Side-chain chemistry of a minibinder against an Oncorhynchus VWFD domain-containing protein

A site built mostly from loops, with exposed aromatic rings beside charged and polar groups, poses a problem of balance: a binder must cover the nonpolar surface without stranding groups that need water or a hydrogen-bond partner. Such a site, on a VWFD domain-containing protein from Oncorhynchus, was the target of a 63-residue minibinder. Nothing here was measured experimentally, and all structures and effects on binding were predicted by computation.

The target sequence was: GILDCITVDGIQQCSNPCKIYTVLNDAWRSTNNHVGNKHCDRNVRWDGYYRMFIGNQSVSMPDKCVDSFKCGTQAPLWLAFPPPQQVDEIVQSAVCASFNGDCCWVQSQPIHVKACPGNYFVYKFVMPPGCYFAYCACKSQQQPQQQPPQQQQPRQHKPL

The starting binder was: GVIEMDESELEIAKKFYRTVGDNDRFVEFLRDAASNEQGREVSDEEVEELRERIIRMVEEEEQ

Computed backbone of the complex, before any changes:
């Protein structure tokens, strides 16, 4: 379970998304950013796993509701499922868009989230359902656990 | 021209209309969404056609 495996021309190819990822470094994605220029993540050609940064700081998606008109968009996308609790685990996380006081005004397609050694996450982002949404970033609210507590939670594990 | 929107985008636009109603917030929402989809600033006429289309779709669904 450390590699992301796909079939290309009948040959299985696997990579470790904790080592091979695309950097997403957009300060406007911050949960502290009120909307000035409204961004649209539907116009992005998402491919594979991404690691989020703001400047030189490694950041993560929030797992708590974000007020509308933050994260550089009208209806911010946030994770409505706990991040992976063990290093190298992948979960399929529900994604909600907040608007007008409703924390899950729209439910976007779930995304895959992997906990990586070194206390960061990588995300397999997908195209949102409309041009009113963007994925949020926040500083250090969620970190993968190297040796998680003995806590048992129901989790979605859907290997690809 | 007429702004083309796929089924997913139309569903979001209808949901926005049901949430806020027919007002300046709805018009601004449509302008922002259409401009982003088209990669250009859309005209007032294009936004008005889109507004009328969404309202008509919602009214037809409520019959």
């Amino acid at each position: 379970g450390i590699l992301d495996c796909i079939t290309v021309d009948g040959i299985q190819q696997c990579s470790n998304p904790c080592k091979i990822y695309t950097v997403l470094n957009d300060a406007w994605r911050s949960t502290n950013n009120h909307v000035g220029n409204k961004h649209c993540d539907r116009n992005v050609r998402w491919d594979g796993y991404y690691r989020m940064f703001i400047g030189n700081q490694s950041v993560s998606m929030p797992d708590k509701c974000v007020d509308s008109f933050k994260c550089g968009t009208q209806a911010p996308l946030w994770l409505a499922f706990p991040p992976p609790q063990q290093v190298d685990e992948i979960v399929q996380s529900a994604v909600c868009a907040s608007f007008n006081g409703d924390c899950c005004w729209v439910q976007s397609q779930p995304i895959h989230v992997k906990a990586c050694p070194g206390n960061y996450f990588v995300y397999k982002f997908v195209m949102p359902p409309g041009c009113y949404f963007a994925y949020c970033a926040c500083k250090s609210q969620q970190q993968p656990q190297q040796q998680p507590p003995q806590q048992q939670q129901p989790r979605q594990h859907k290997p690809l | 021209g007429v702004i083309e929107m796929d089924e997913s985008e139309l569903e979001i636009a209808k949901k926005f209309y049901r949430t806020v109603g027919d007002n300046d917030r709805f018009v601004e929402f449509l302008r922002d969404a259409a401009s982003n989809e088209q990669g250009r600033e859309v005209s007032d006429e294009e936004v008005e056609e889109l507004r009328e289309r969404i309202i008509r779709m919602v009214e037809e669904e409520e019959q």

The binder's first helix lay against target F99, W105, V106, P129, Y132 and F133, with acidic residues near its start facing target R42. Its second helix ran past target K38, C40, N43, C131 and Y132. Each trial made substitutions in the best design so far and was compared with it.

Trial 1 made S8L in the first helix, where serine had hydrogen-bonded to the backbone of target P129. The substitution was predicted to weaken binding and was dropped. Leucine rested against P129, but nonpolar contact apparently did not repay the loss of the hydroxyl's bond.

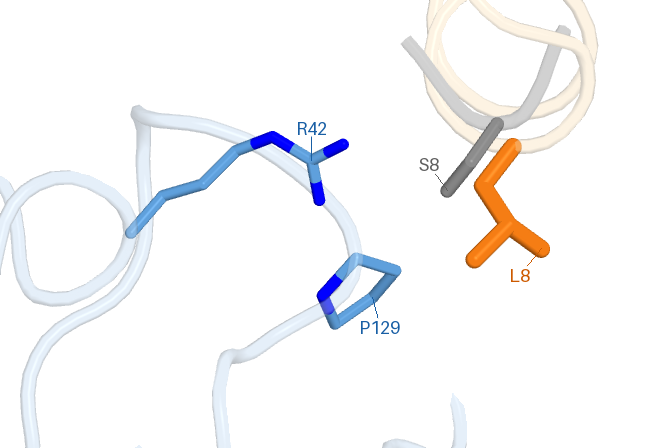
Binder substitution S8L near target R42 and P129, with the old side chain in gray, the new one in orange and target residues in blue. In every panel, a dashed line is a polar contact in that particular model; the text goes by what most predictions agree on, which may be fewer bonds.

Trial 2 combined E9F and F16L. The glutamate had formed a salt bridge with target R42, and the phenylalanine had lain against target F99 and W105. Binding was predicted to weaken, and neither was kept. L16 retained both aromatic neighbors, whereas F9 only grazed target P129 and Y132. The lost ion pair was a plausible cause, though the smaller side chain at 16 may have contributed.

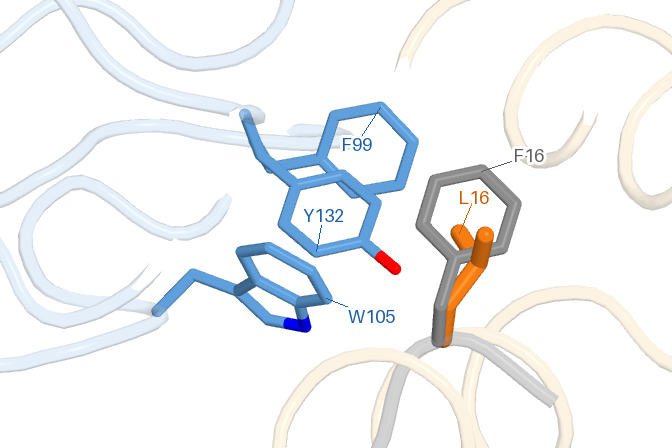
F16L beside target F99, W105 and Y132.

Trial 3, A33G, removed a methyl group in the second helix that had touched target Y132. This was predicted to strengthen binding, and the variant became the best design so far. Glycine only brushed target C131 and Y132, and binder E37 lost its salt bridge to target R42. These contacts did not explain the gain. Glycine usually destabilizes a helix, but here it may have let the helix settle more comfortably against the target.

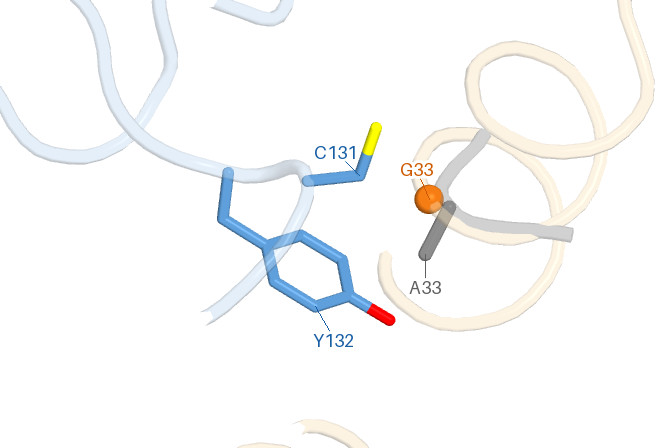
A33G beside target C131 and Y132.

Trial 4 paired E9Y, at the salt bridge to target R42, with F29Y, at a ring in contact with target Y132. The pair was predicted to weaken binding and was set aside. Y29 kept its contact, while Y9 scarcely reached target P129. Binder E37 regained its bridge to R42, which perhaps could not replace that of E9, although the added hydroxyl at 29 could also have been costly.

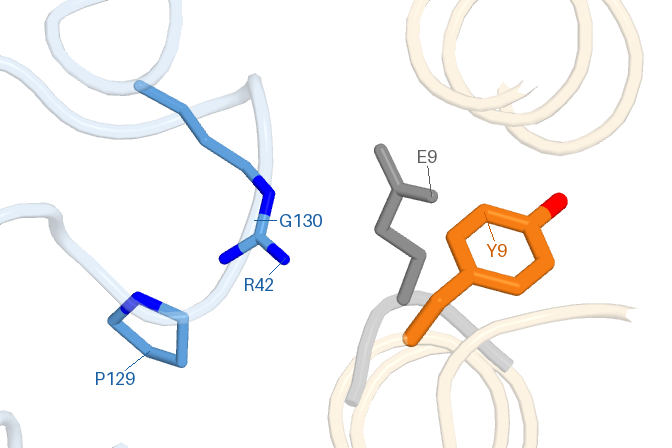
E9Y near target R42, P129 and G130.

Trial 5 introduced D6R and F16V. The aspartate, in the loop before the first helix, had paired with target R42, and the phenylalanine by now touched target F99, W105 and Y132. The variant was predicted to weaken binding greatly and was discarded. R6 brought a positive charge close to R42, and V16 no longer reached Y132. Repulsion and poorer coverage of the aromatic surface probably both mattered.

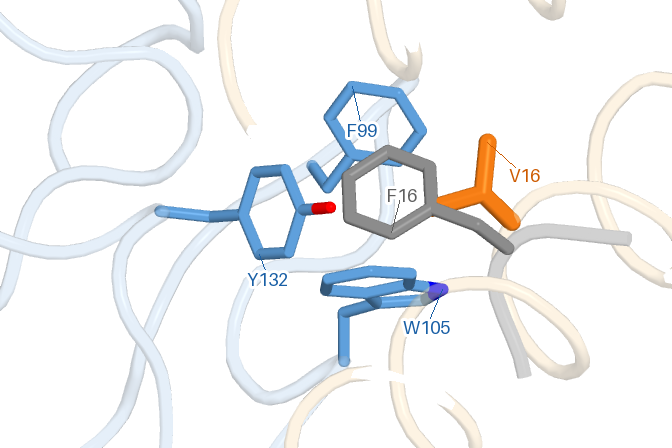
F16V among target F99, W105 and Y132.

In trial 6, I12D replaced an isoleucine nestled among target V106, P129, Y132 and F133, and E37V replaced a glutamate lying against target C131. Together they were predicted to weaken binding severely and were rejected. The binder could not be placed reliably, so no new contacts could be assigned. Burying a carboxylate among nonpolar groups is expensive, which made D12 the likelier cause.

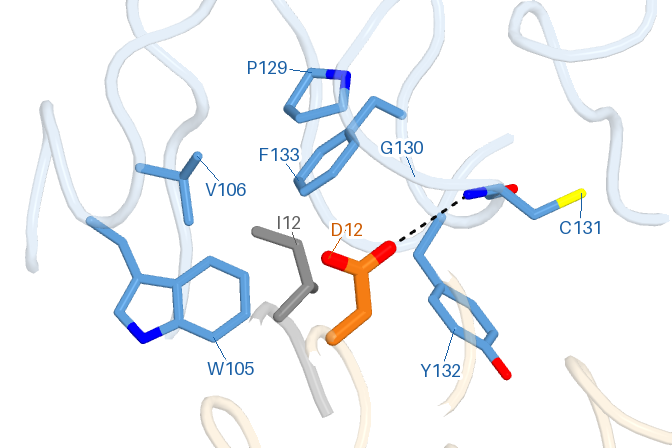
I12D with target W105, V106, P129, G130, C131, Y132 and F133.

Trial 7 made I12L and E37L, again at the isoleucine in the target's nonpolar cluster and the glutamate beside target C131. These too were predicted to weaken binding greatly, and were not retained. L12 kept target Y132 and F133 but exchanged V106 and P129 for W105 and G130, while L37 made no lasting contact. The cluster may have required isoleucine's particular branching, though the loss at 37 could not be separated from this.

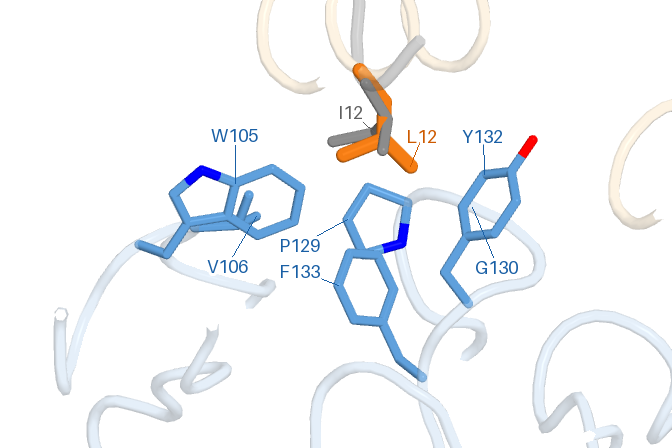
I12L with target W105, V106, P129, G130, Y132 and F133.

Trial 8 combined S8D and N36Q. The serine had bonded to the backbone of target P129, while the asparagine had touched target K38 and bonded through its own backbone to target N43. Binding was predicted to weaken sharply, and both were dropped. Q36 kept the N43 bond, added one to the K38 backbone and reached target C40 and C131. D8 met P129 without a hydrogen bond, suggesting that an unpartnered charge in place of the hydroxyl outweighed any gain at 36.

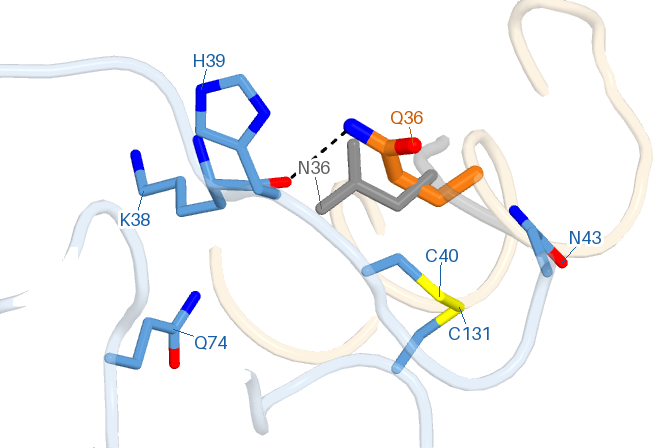
N36Q with target K38, H39, C40, N43, Q74 and C131.

Trial 9 made N36E and E37M, where the old residues had touched target K38 and N43, and target C131, respectively. Binding was predicted to remain about the same, so the best design so far stood. E36 lay against target C40 and C131 and preserved the backbone bond to N43, while M37 still touched C131. Neither contact that survived needed the original side chain, which may explain the tolerance.

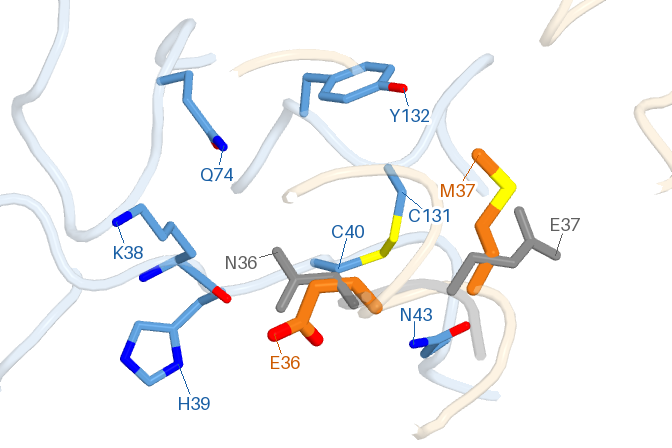
N36E and E37M with target K38, H39, C40, N43, Q74, C131 and Y132.

Trial 10, R25N, replaced a second-helix arginine that only skimmed target N100. It was predicted to weaken binding and was not kept. Asparagine made no consistent contact with the target. So faint a loss explained little, although asparagine's poorer helix propensity may have played a part.

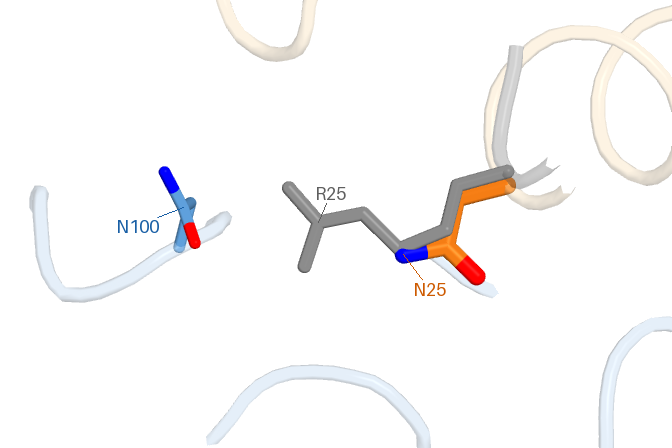
R25N near target N100.

Trial 11 applied D6R and E9Q to the acidic residues paired with target R42. The combination was predicted to weaken binding greatly and was abandoned. Q9 settled against target G130, C131 and Y132 and bonded to the C131 backbone, while R6 sat close to R42. The new contacts apparently could not offset the exchange of attraction for repulsion.

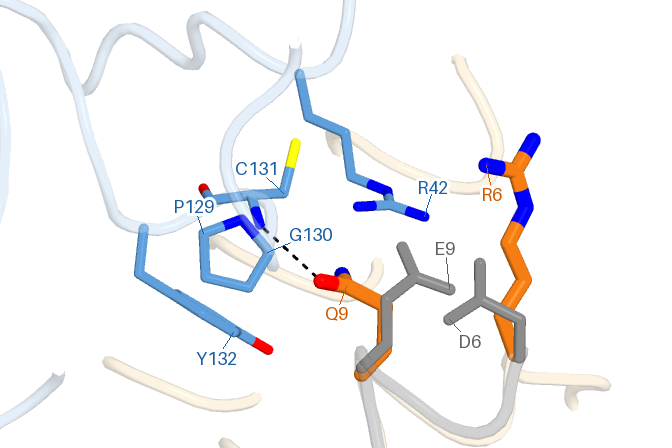
E9Q and D6R with target R42, P129, G130, C131 and Y132.

Trial 12 made K15S and F16Q. The lysine had lain along target W105 and V106 and bonded to the W105 backbone, and the phenylalanine had touched target F99, W105 and Y132. Binding was predicted to weaken drastically, and the variant was discarded. No dependable bound arrangement emerged, probably because both substitutions removed nonpolar surface facing W105.

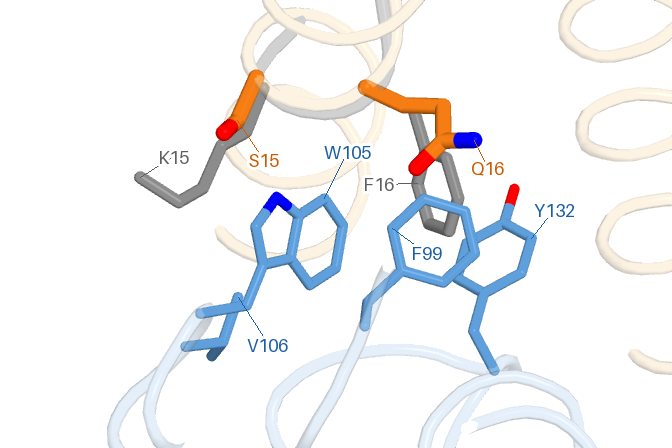
F16Q and K15S, laid onto the earlier design's pose, with target F99, W105, V106 and Y132.

Trial 13 introduced D32Y and G33H, where the aspartate had just reached target Q74 and the glycine had brushed target C131 and Y132. The rings were predicted to weaken binding greatly and were rejected. Y32 lay against Q74 and Y132, and H33 met target G130 and C131, bonding to the latter's backbone. Contacts increased, but the added bulk may have displaced the helix, consistent with the earlier preference for glycine at 33.

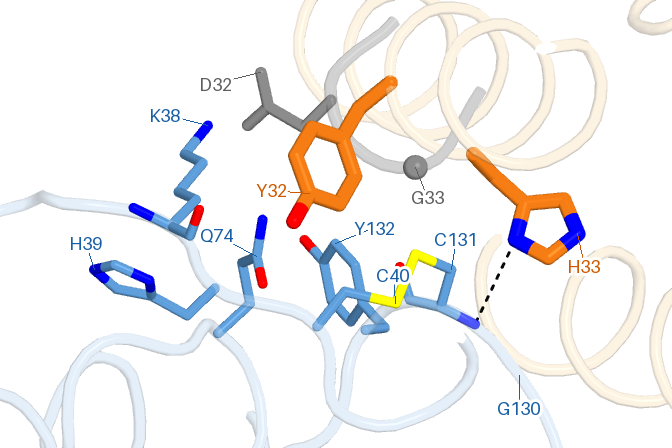
D32Y and G33H with target K38, H39, C40, Q74, G130, C131 and Y132.

Trial 14 combined F29L and E37S, at residues touching target Y132 and C131, respectively. The pair was predicted to strengthen binding, and both were carried forward. L29 reached target F99 and its backbone hydrogen-bonded to Y132, while S37 kept the C131 contact. Smaller side chains may have allowed the second helix a closer approach, but neither substitution could be credited alone.

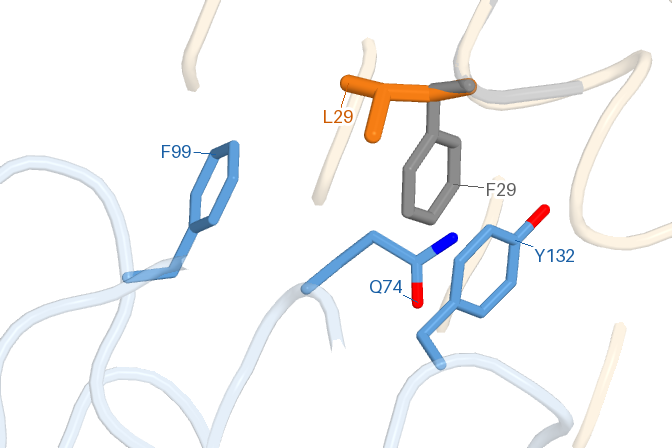
F29L with target Q74, F99 and Y132.

Trial 15 made V20L, at a valine against target F99, and D32E, at the aspartate that just reached target Q74. Binding was predicted to strengthen, and this variant became the best design so far. L20 stayed on F99 and E32 hydrogen-bonded to Q74, although binder R25 lost a bond it had acquired to target N100. Glutamate's extra reach offered one explanation, and both new residues also favor helices more than those they replaced.

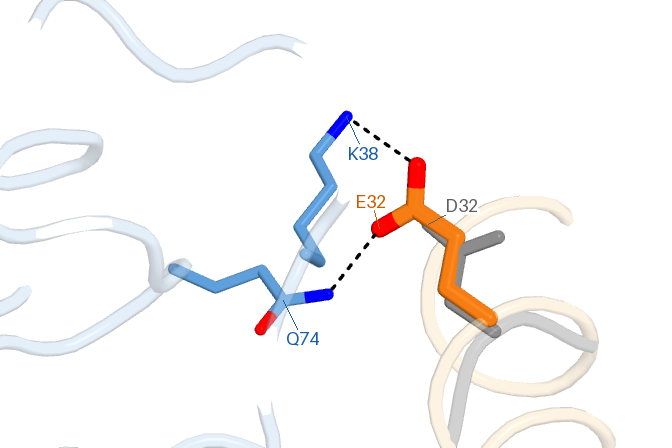
D32E near target K38 and Q74.

Trial 16 used D6N and E9Q to turn the acidic partners of target R42 into amides. This was predicted to weaken binding, and the acids were retained. N6 hardly reached R42, and Q9 only grazed R42 and target P129. Because side-chain size changed little, the result pointed to charge itself as the useful property.

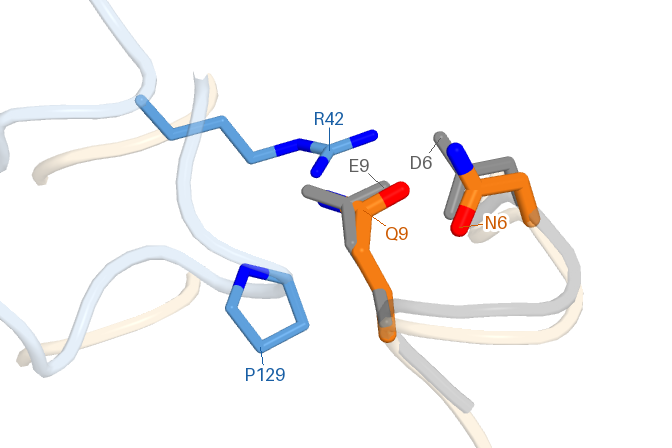
E9Q and D6N near target R42 and P129.

Trial 17 paired L30M with G33A. The leucine had lightly touched target Y132, and the glycine target C131 and Y132. Binding was predicted to weaken, so neither was adopted. M30 remained marginal, while A33 pressed against Y132 and binder L29 lost its backbone bond to that residue. The restored methyl probably held the helix away, in agreement with trial 3, though an effect of M30 was not excluded.

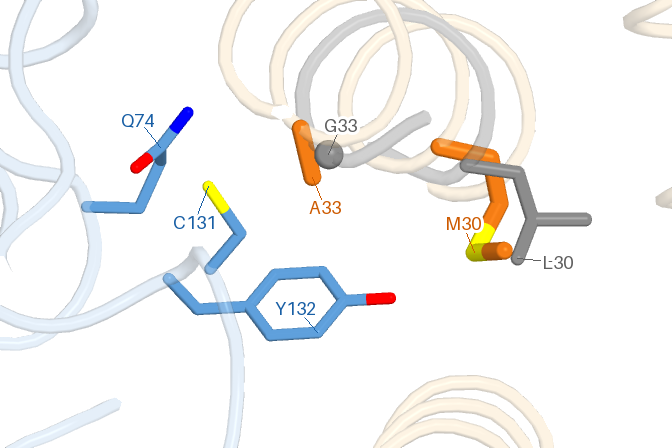
G33A and L30M with target Q74, C131 and Y132.

Trial 18 made E9F alone, at the glutamate bridging to target R42. It was predicted to weaken binding and was dropped. F9 lay against target Y132, and binder S8 bonded to R42, while binder T19 lost its packing against target W105. As with the other replacements at 9, new contacts seemed a poor exchange for the salt bridge.

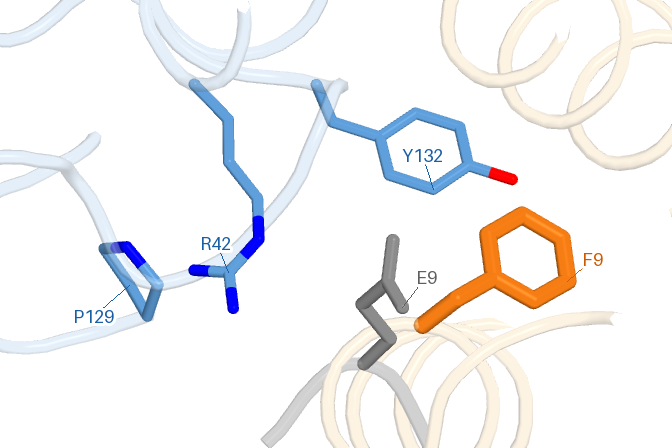
E9F with target R42, P129 and Y132.

The best design overall came from trial 15 and carried V20L, F29L, D32E, A33G and E37S. Its interface was modelled with confidence, and it was predicted to bind far more strongly than the starting design.

Its sequence was: GVIEMDESELEIAKKFYRTLGDNDRFVELLREGASNSQGREVSDEEVEELRERIIRMVEEEEQ

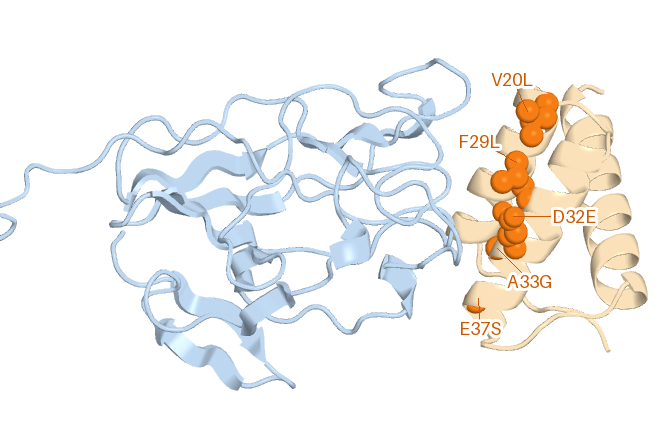
The whole final complex, with the target in pale blue, the binder in pale orange and side chains that differ from the start as orange spheres.

Taken together, the predictions favored a first helix that matched each part of the site. Acids at binder positions 6 and 9 met target R42, and serine at 8 bonded to the backbone of target P129. Isoleucine at 12 filled the cluster of target V106, P129, Y132 and F133, while K15, F16, T19 and L20 of the binder covered the surface around target F99 and W105. Positions 12, 15 and 16 were altered only in pairs of substitutions, and 19 never, so their individual requirements remained less certain.

On the second helix, the predictions favored a compact face toward target C131 and Y132: glycine at 33 most clearly, with leucine at 29 and serine at 37. They also favored arginine over asparagine at 25, and a glutamate at 32 long enough to reach target Q74, while the backbone bond from 36 to target N43 survived different side chains. They argued against positive charge near target R42, neutral replacements for its acidic partners, short or polar side chains over the aromatic surface, and bulk at 33, even where it added contacts.